The target is a Mur ligase family protein from Campylobacter.

Target sequence: MNFKQTLAKKEMFYKKISRFFMFAMYEKYKNVFCKTKNIQIIGTNGKGSTGRFLAMLLKQEGFLVGHYTSPHIFKFNERFWLNGTIVDDESLEQAHKILEDKMKQDLSRLSYFEYATFLALVLFEKCDYIVFEAGVGGEYDATSVFDKEFTIFTNIGFDHQELLGKTLKNIARTKLKAMKDKAIISSSQDLIVLNLAKHMALLKNSKLTIASFFQD

Starting minibinder, the first reference: MLNIEAAKRFLKLVRDEIDNFGFEIEIFYDIEEEDVKEFFKEKKEELKNAYEIVKEADNEELKELIEDLQDEVDEKSEKYLKKWRKLKAEKNQ

Computed backbone of the complex, before any changes:
Amino acid sequence: MNFKQTLAKKEMFYKKISRFFMFAMYEKYKNVFCKTKNIQIIGTNGKGSTGRFLAMLLKQEGFLVGHYTSPHIFKFNERFWLNGTIVDDESLEQAHKILEDKMKQDLSRLSYFEYATFLALVLFEKCDYIVFEAGVGGEYDATSVFDKEFTIFTNIGFDHQELLGKTLKNIARTKLKAMKDKAIISSSQDLIVLNLAKHMALLKNSKLTIASFFQD
Amino acid sequence: MLNIEAAKRFLKLVRDEIDNFGFEIEIFYDIEEEDVKEFFKEKKEELKNAYEIVKEADNEELKELIEDLQDEVDEKSEKYLKKWRKLKAEKNQ
């Protein structure tokens, strides 16, 4: 199957992400995915704009940079920004063929998001940095397998999909669990979120920086 | 297709998350009993999924590693609920 046929099939037969399975597949095939410094963007609001701004700054500093985003608005290609441009269909087909050659039957076992994540790793294999957005919950999405240089927390608040029975504290705790050794958090937060971030940094022994992102 | 080192890295991650949650209960005074139960429900479900994947691969060593952590999760679920209840009672004094 080509890229478009594979993507359509994974969209039709959607399955839940298995973090264990993703670890197993990543470790099995990690020689395809190497030597980038990965930056994770986590939050409720502003992940895309914050991530793109950072990617543009890194590009301006002379680095080769990938930005992995979700969701797309019009085309799946929008998920993959490589050093100034969204990747084209030919690049996606080539990345798909690399995955097909390397993973063989295992490729059919990937969920939609796991497949998109492996495509990103192939497309960005030459990058100095990958800036990627966490899925819902941060800790449990397909990107949890990446070794992270640091994490960046944008505004944490309510999502319409997250309003059912959840408090701001619960939402923030879930997202902040993705914190690594080094973290930056937007100063544009509820004080409760900032306090939770400081406590999480103490718990994880993280160096936490509170910063103004845009327009500041 | 599955290898022992990948499984060990995943299981270590899960174990670290459980241990950290024990400290979170002490630090985050607004954790509710339902949050403790839901945390462990999610860990149990995740390990059940991992077990089914390993069972399909027919790897006995990996099955044993997951079963050991499943037993640990059951033990710590009860231990952490008791810990939470004790801390809650102390704060209400």

All structures and binding outcomes here are computed predictions, not measurements.

## Design 1

Q: What does Phe10His + Ile27Arg do to the binder?

A: Predicted affinity decreases sharply, and the complex cannot be modelled reliably. In the reference, Phe10 rests against target Arg19, Phe20 and Phe23, and Ile27 against target His199. More polar side chains probably suit these contacts poorly, though either mutation could be responsible.

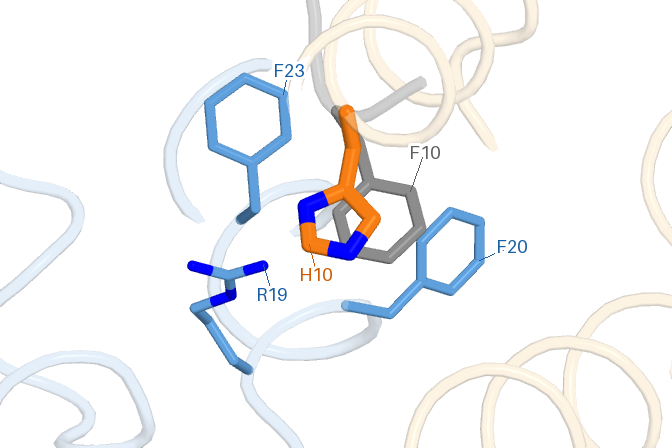
Phe10His beside target Arg19, Phe20 and Phe23, with the old side chain gray, the new one orange and target residues blue. These views use one predicted model apiece and draw its polar contacts as dashes; a bond that most other predictions lack is treated as absent in the text.

## Design 2

Q: How does Ala6Gln + Phe10Tyr compare?

A: It comes out behind in the prediction. Gln6 adds a hydrogen bond to the backbone of target Glu27, but Tyr10 loses target Arg19, and binder Ala7 leaves target Phe20. The lost packing may outweigh the new bond.

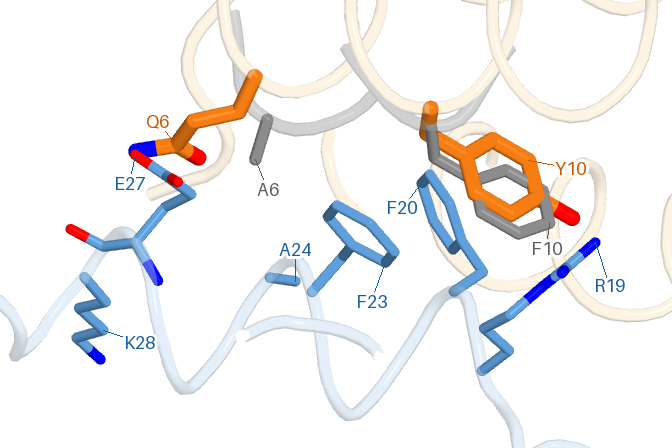
Ala6Gln + Phe10Tyr near target Arg19, Phe20, Phe23 and Glu27.

## Design 3

Q: What follows from Asn20Leu + Glu46Gln?

A: Predicted affinity increases, making this the new reference. Asn20, in the binder's first helix, only grazed target Leu203, whereas Leu20 nestles against target Arg173, Leu196, His199, Met200 and Leu203. Gln46 gives up Glu46's salt bridge to target Arg19 and its contact with Tyr140. Leucine covering a largely nonpolar patch is the likelier source of the gain.

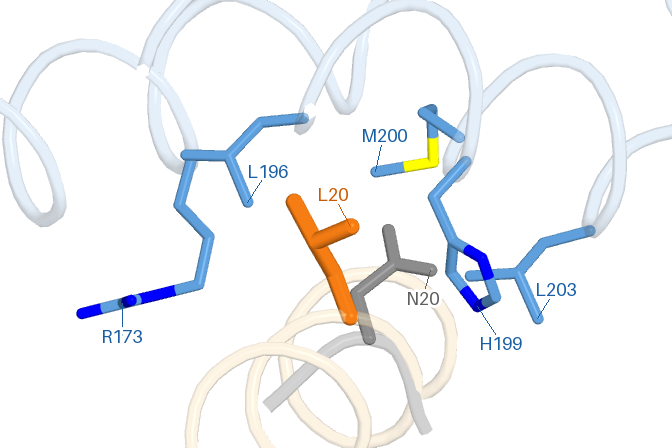
Asn20Leu near target Leu196, His199, Met200 and Leu203, with the old binder laid onto the new pose.

## Design 4

Q: How does Glu17Ser + Asp19Glu fare?

A: A much weaker binder is expected, with no dependable placement on the target. In the reference, Glu17 lies against target Arg173 and forms a salt bridge with Lys177, while Asp19 touches target Leu203. Serine lacks glutamate's reach and charge, which may explain the loss.

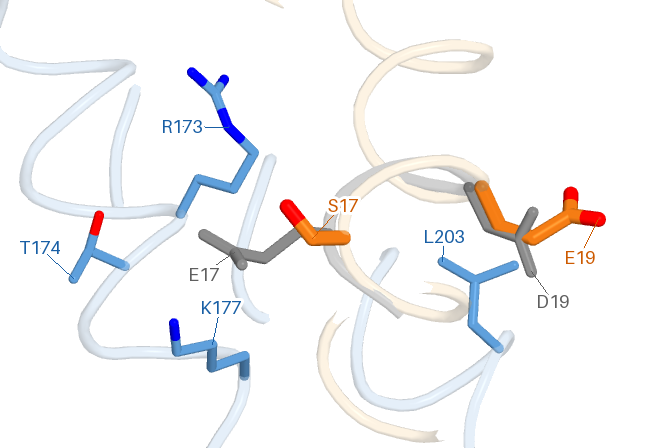
Glu17Ser + Asp19Glu overlaid on the reference pose, near target Arg173, Lys177 and Leu203.

## Design 5

Q: What happens with Glu17Asp + Glu24Val?

A: This design falls far behind in the prediction, and its binding mode is uncertain. Aspartate keeps Glu17's charge but may be too short to reach target Lys177. Valine cannot replace Glu24's salt bridge to target Arg173, even if it might suit neighbouring Leu196.

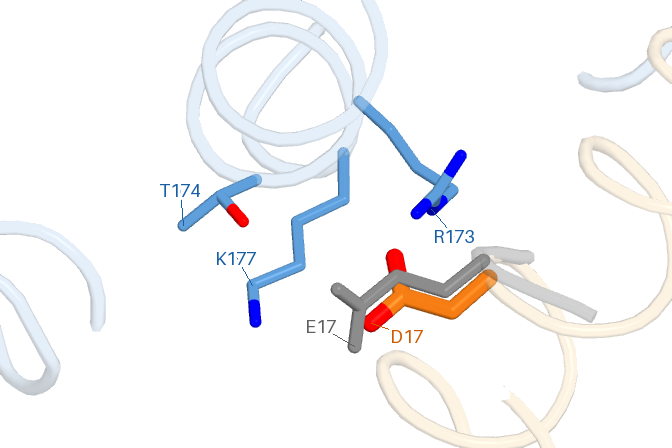
Glu17Asp overlaid on the reference pose, near target Arg173, Thr174 and Lys177.

## Design 6

Q: What is the effect of Phe10Tyr + Glu24Asp?

A: Predicted affinity decreases steeply, and no trustworthy complex emerges. Tyrosine brings a hydroxyl to the target's Phe20 and Phe23 patch, while aspartate shortens the acid that paired with target Arg173. Both changes look conservative, and their effects cannot be separated.

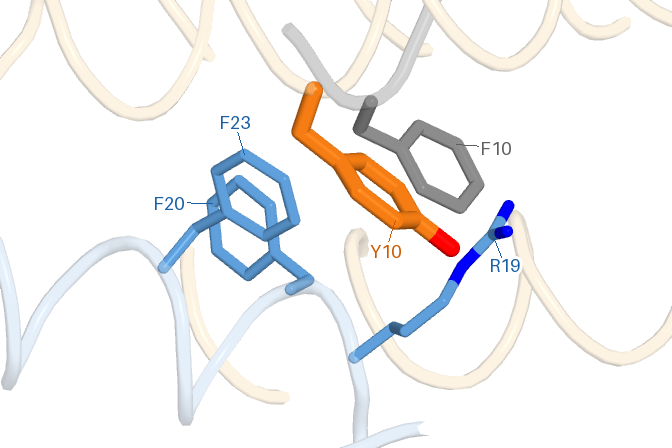
Phe10Tyr beside target Arg19, Phe20 and Phe23.

## Design 7

Q: Where does Glu17Asn + Glu24Asp land?

A: It comes out far behind in the prediction, without a convincing docked structure. Both acids facing target Arg173 and Lys177 become shorter, and one loses its charge. Together with Designs 4 to 6, this suggests that glutamate's length matters here.

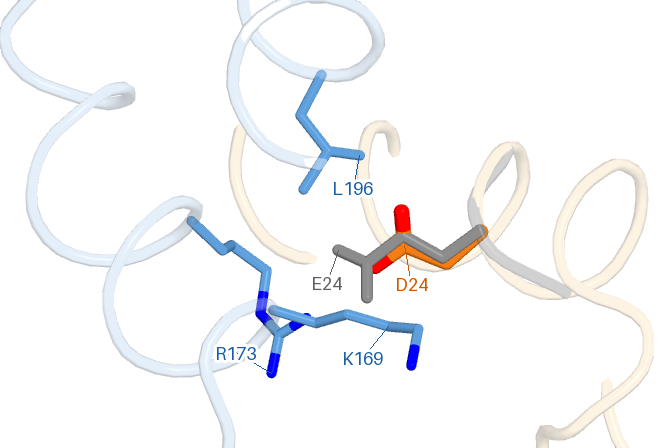
Glu24Asp overlaid on the reference pose, near target Lys169, Arg173 and Leu196.

## Design 8

Q: What does Arg9Lys + Phe23Glu change?

A: The design is expected to be a stronger binder and becomes the reference. Lys9 keeps Arg9's salt bridge to target Glu27 and its contact with target Phe23, but loses the bonds to Asp147 and the Val145 backbone and sits near positive Lys30. Binder position 23 shifts from target Leu196 and His199 to Leu203. These contacts do not explain the gain.

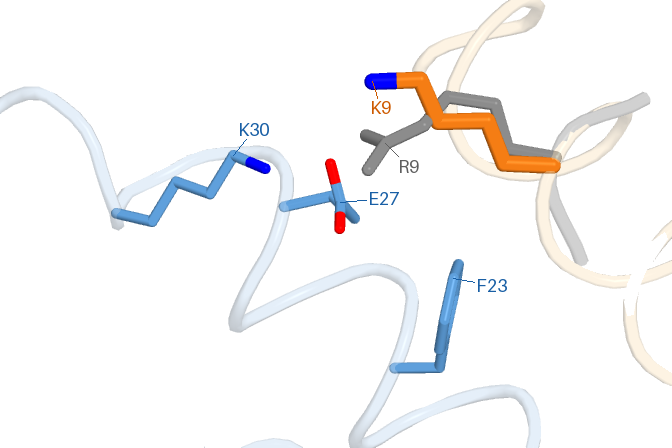
Arg9Lys near target Phe23, Glu27 and Lys30, with the old binder laid onto the new pose.

## Design 9

Q: How does the binder respond to Phe10Tyr + Leu20Asn?

A: Predicted affinity decreases. Tyr10 keeps Phe10's partners this time, but Asn20 loses the contact with target Leu203 that Leu20 makes in the reference. Binder Ile31 also leaves target Arg173, and binder Glu17 nears the like-charged target Glu139. The result fits a preference for leucine at position 20, although tyrosine may contribute.

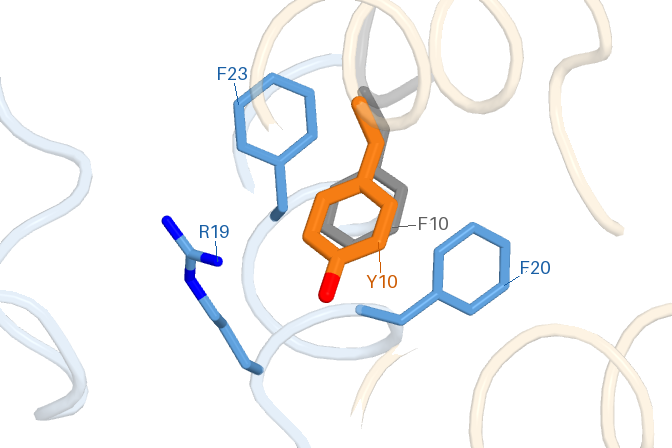
Phe10Tyr with target Arg19, Phe20 and Phe23.

## Design 10

Q: What comes of Leu2Ile + Phe21Tyr?

A: It comes out ahead in the prediction, and both mutations enter the reference. In the binder's opening loop, Leu2 touched target Phe20, while Ile2 also reaches target Phe21 and Ala24. Binder position 21 only brushes target Lys177 with either ring, so broader nonpolar packing by isoleucine is the more plausible cause.

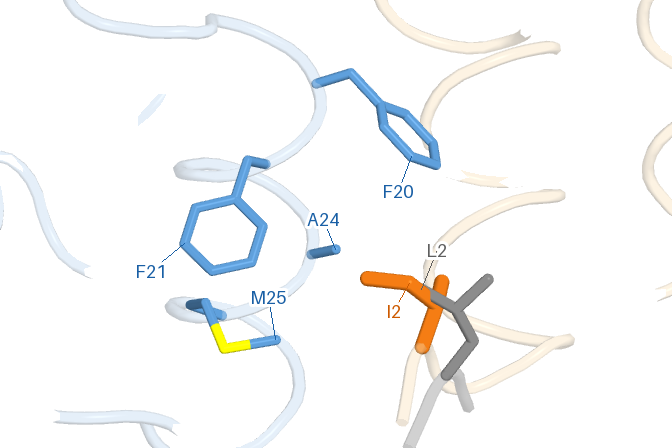
Leu2Ile near target Phe20, Phe21, Ala24 and Met25.

## Design 11

Q: What about Asn3Asp + Lys88Gln?

A: Predicted affinity is essentially unchanged, so the reference stays. Neither position, in the opening loop or the third helix, holds a lasting contact with the target before or after. Binder Gln46, which touches target Arg19 in the reference, loses that packing at no evident cost.

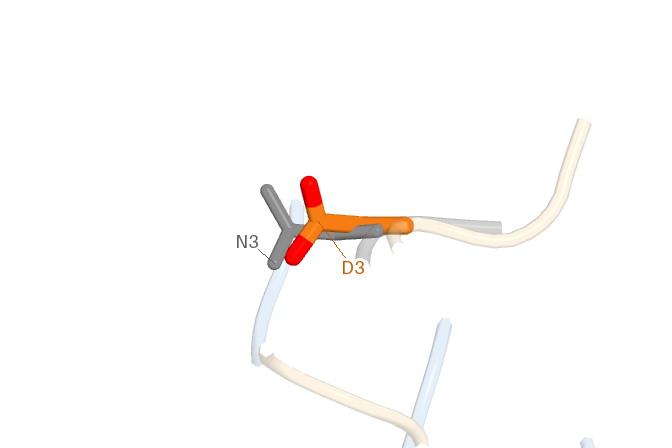
Asn3Asp, with no target residue close enough to draw.

## Design 12

Q: How does Phe10Ala + Glu42Arg perform?

A: It is expected to be a far weaker binder. Ala10 still touches target Phe20 and Phe23 but loses Arg19, and binder Ile2 lets go of its nonpolar patch. Arg42 leans on target Tyr140, which Glu42 only skimmed, and binder Lys43 and Gln46 gain bonds to target Glu139. These additions apparently cannot make up for the missing ring.

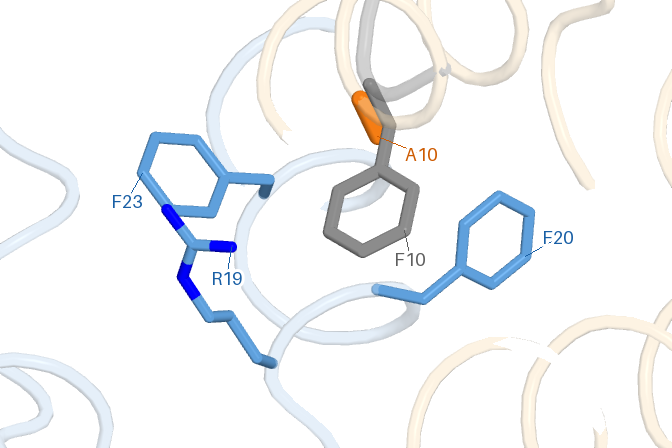
Phe10Ala beside target Arg19, Phe20 and Phe23.

## Design 13

Q: What results from Ile27Val + Asn49Asp?

A: The design comes out about level in the prediction, and neither mutation is kept. Val27 preserves the packing against target His199 and Leu203, and Asp49 preserves the hydrogen bond to target Ser18. Similar side chains seem to do the same jobs, while gains and losses elsewhere may cancel.

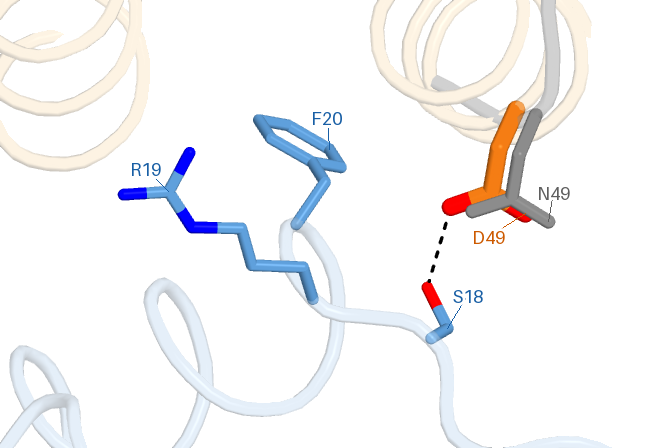
Asn49Asp near target Ser18, Arg19 and Phe20.

## Design 14

Q: What is the outcome of Phe10Val + Gln46Met?

A: Predicted affinity decreases greatly, and the binder's position becomes uncertain. Valine is nonpolar but probably too small to span target Arg19, Phe20 and Phe23 as Phe10 does. Methionine is also a poor substitute for the hydrogen bond that Gln46 makes to target Arg19 in the reference.

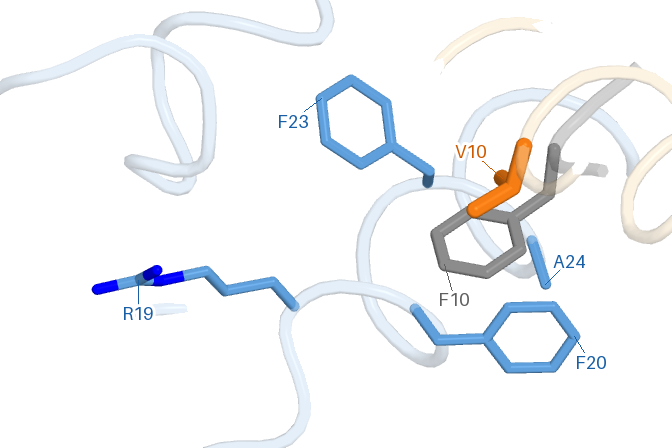
Phe10Val near target Arg19, Phe20, Phe23 and Ala24.

## Design 15

Q: Where does Phe10Asp + Asp35Ser leave the binder?

A: It finishes far behind in the prediction, with no reliable fit to the target. Aspartate would put a charge against the target's aromatic patch, where it is probably costly to bury. In the second helix, Asp35 hydrogen-bonds to target Asn170 and pairs with Arg173, a salt bridge serine cannot make.

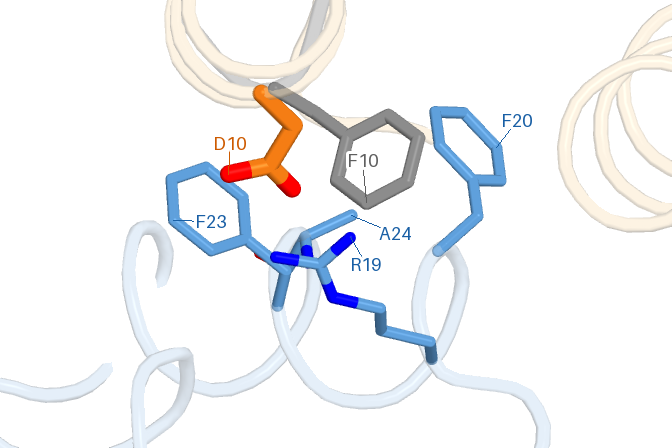
Phe10Asp overlaid on the reference pose, near target Arg19, Phe20 and Phe23.

## Design 16

Q: How does Ala7Arg + Phe28Lys turn out?

A: Much weaker binding is expected, and the modelled complex is unreliable. Ala7 sits against target Phe20, where arginine may not fit. Phe28, in a binder loop, covers target Arg173, Leu196, His199 and Met200, so lysine would trade an aromatic ring for a positive charge beside an arginine.

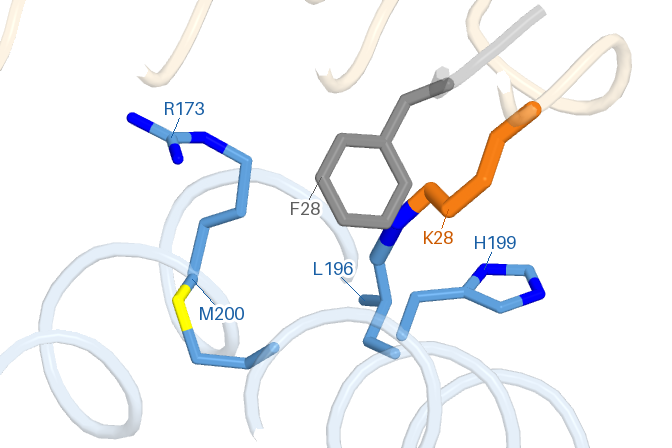
Phe28Lys near target Arg173, Leu196, His199 and Met200.

## What the predictions favor

Design 10 is the best overall, carrying Leu2Ile + Arg9Lys + Asn20Leu + Phe21Tyr + Phe23Glu + Glu46Gln. It comes out far ahead of the start in the prediction, with a confidently modelled interface.

Final sequence: MINIEAAKKFLKLVRDEIDLYGEEIEIFYDIEEEDVKEFFKEKKEQLKNAYEIVKEADNEELKELIEDLQDEVDEKSEKYLKKWRKLKAEKNQ

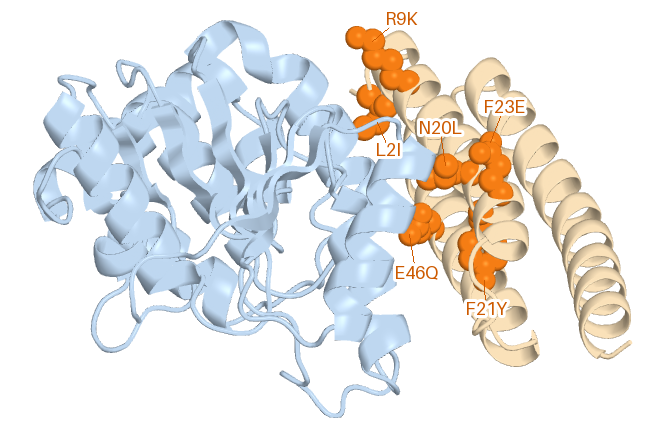
The final complex, with the target pale blue, the binder pale orange and side chains that differ from the start as orange spheres.

The predictions favor nonpolar cover on two target patches. Around target Phe20 and Phe23, that means binder Phe10, supported by Ile2, a small Ala7, Leu13, Ala50, Ile53 and Val54. Around target Leu196, His199, Met200 and Leu203, it means binder Leu20, Phe28 and isoleucine or valine at position 27.

They also favor complementary polar groups around these patches. In the final model, binder Glu17 pairs with target Arg19 and Glu24 with target Lys177, though these partners shift between designs. Binder Asp30 and Asp35 meet the target's Lys169, Asn170 and Arg173, Lys9 pairs with target Glu27, and Gln46 and Asn49 hydrogen-bond to target Arg19 and Ser18.

Because mutations came in pairs, each single-position preference is an inference. The predictions argue against replacing binder Phe10, even with tyrosine, against shortening or neutralizing Glu17 and Glu24, and against positive charges at binder positions 7, 27 and 28.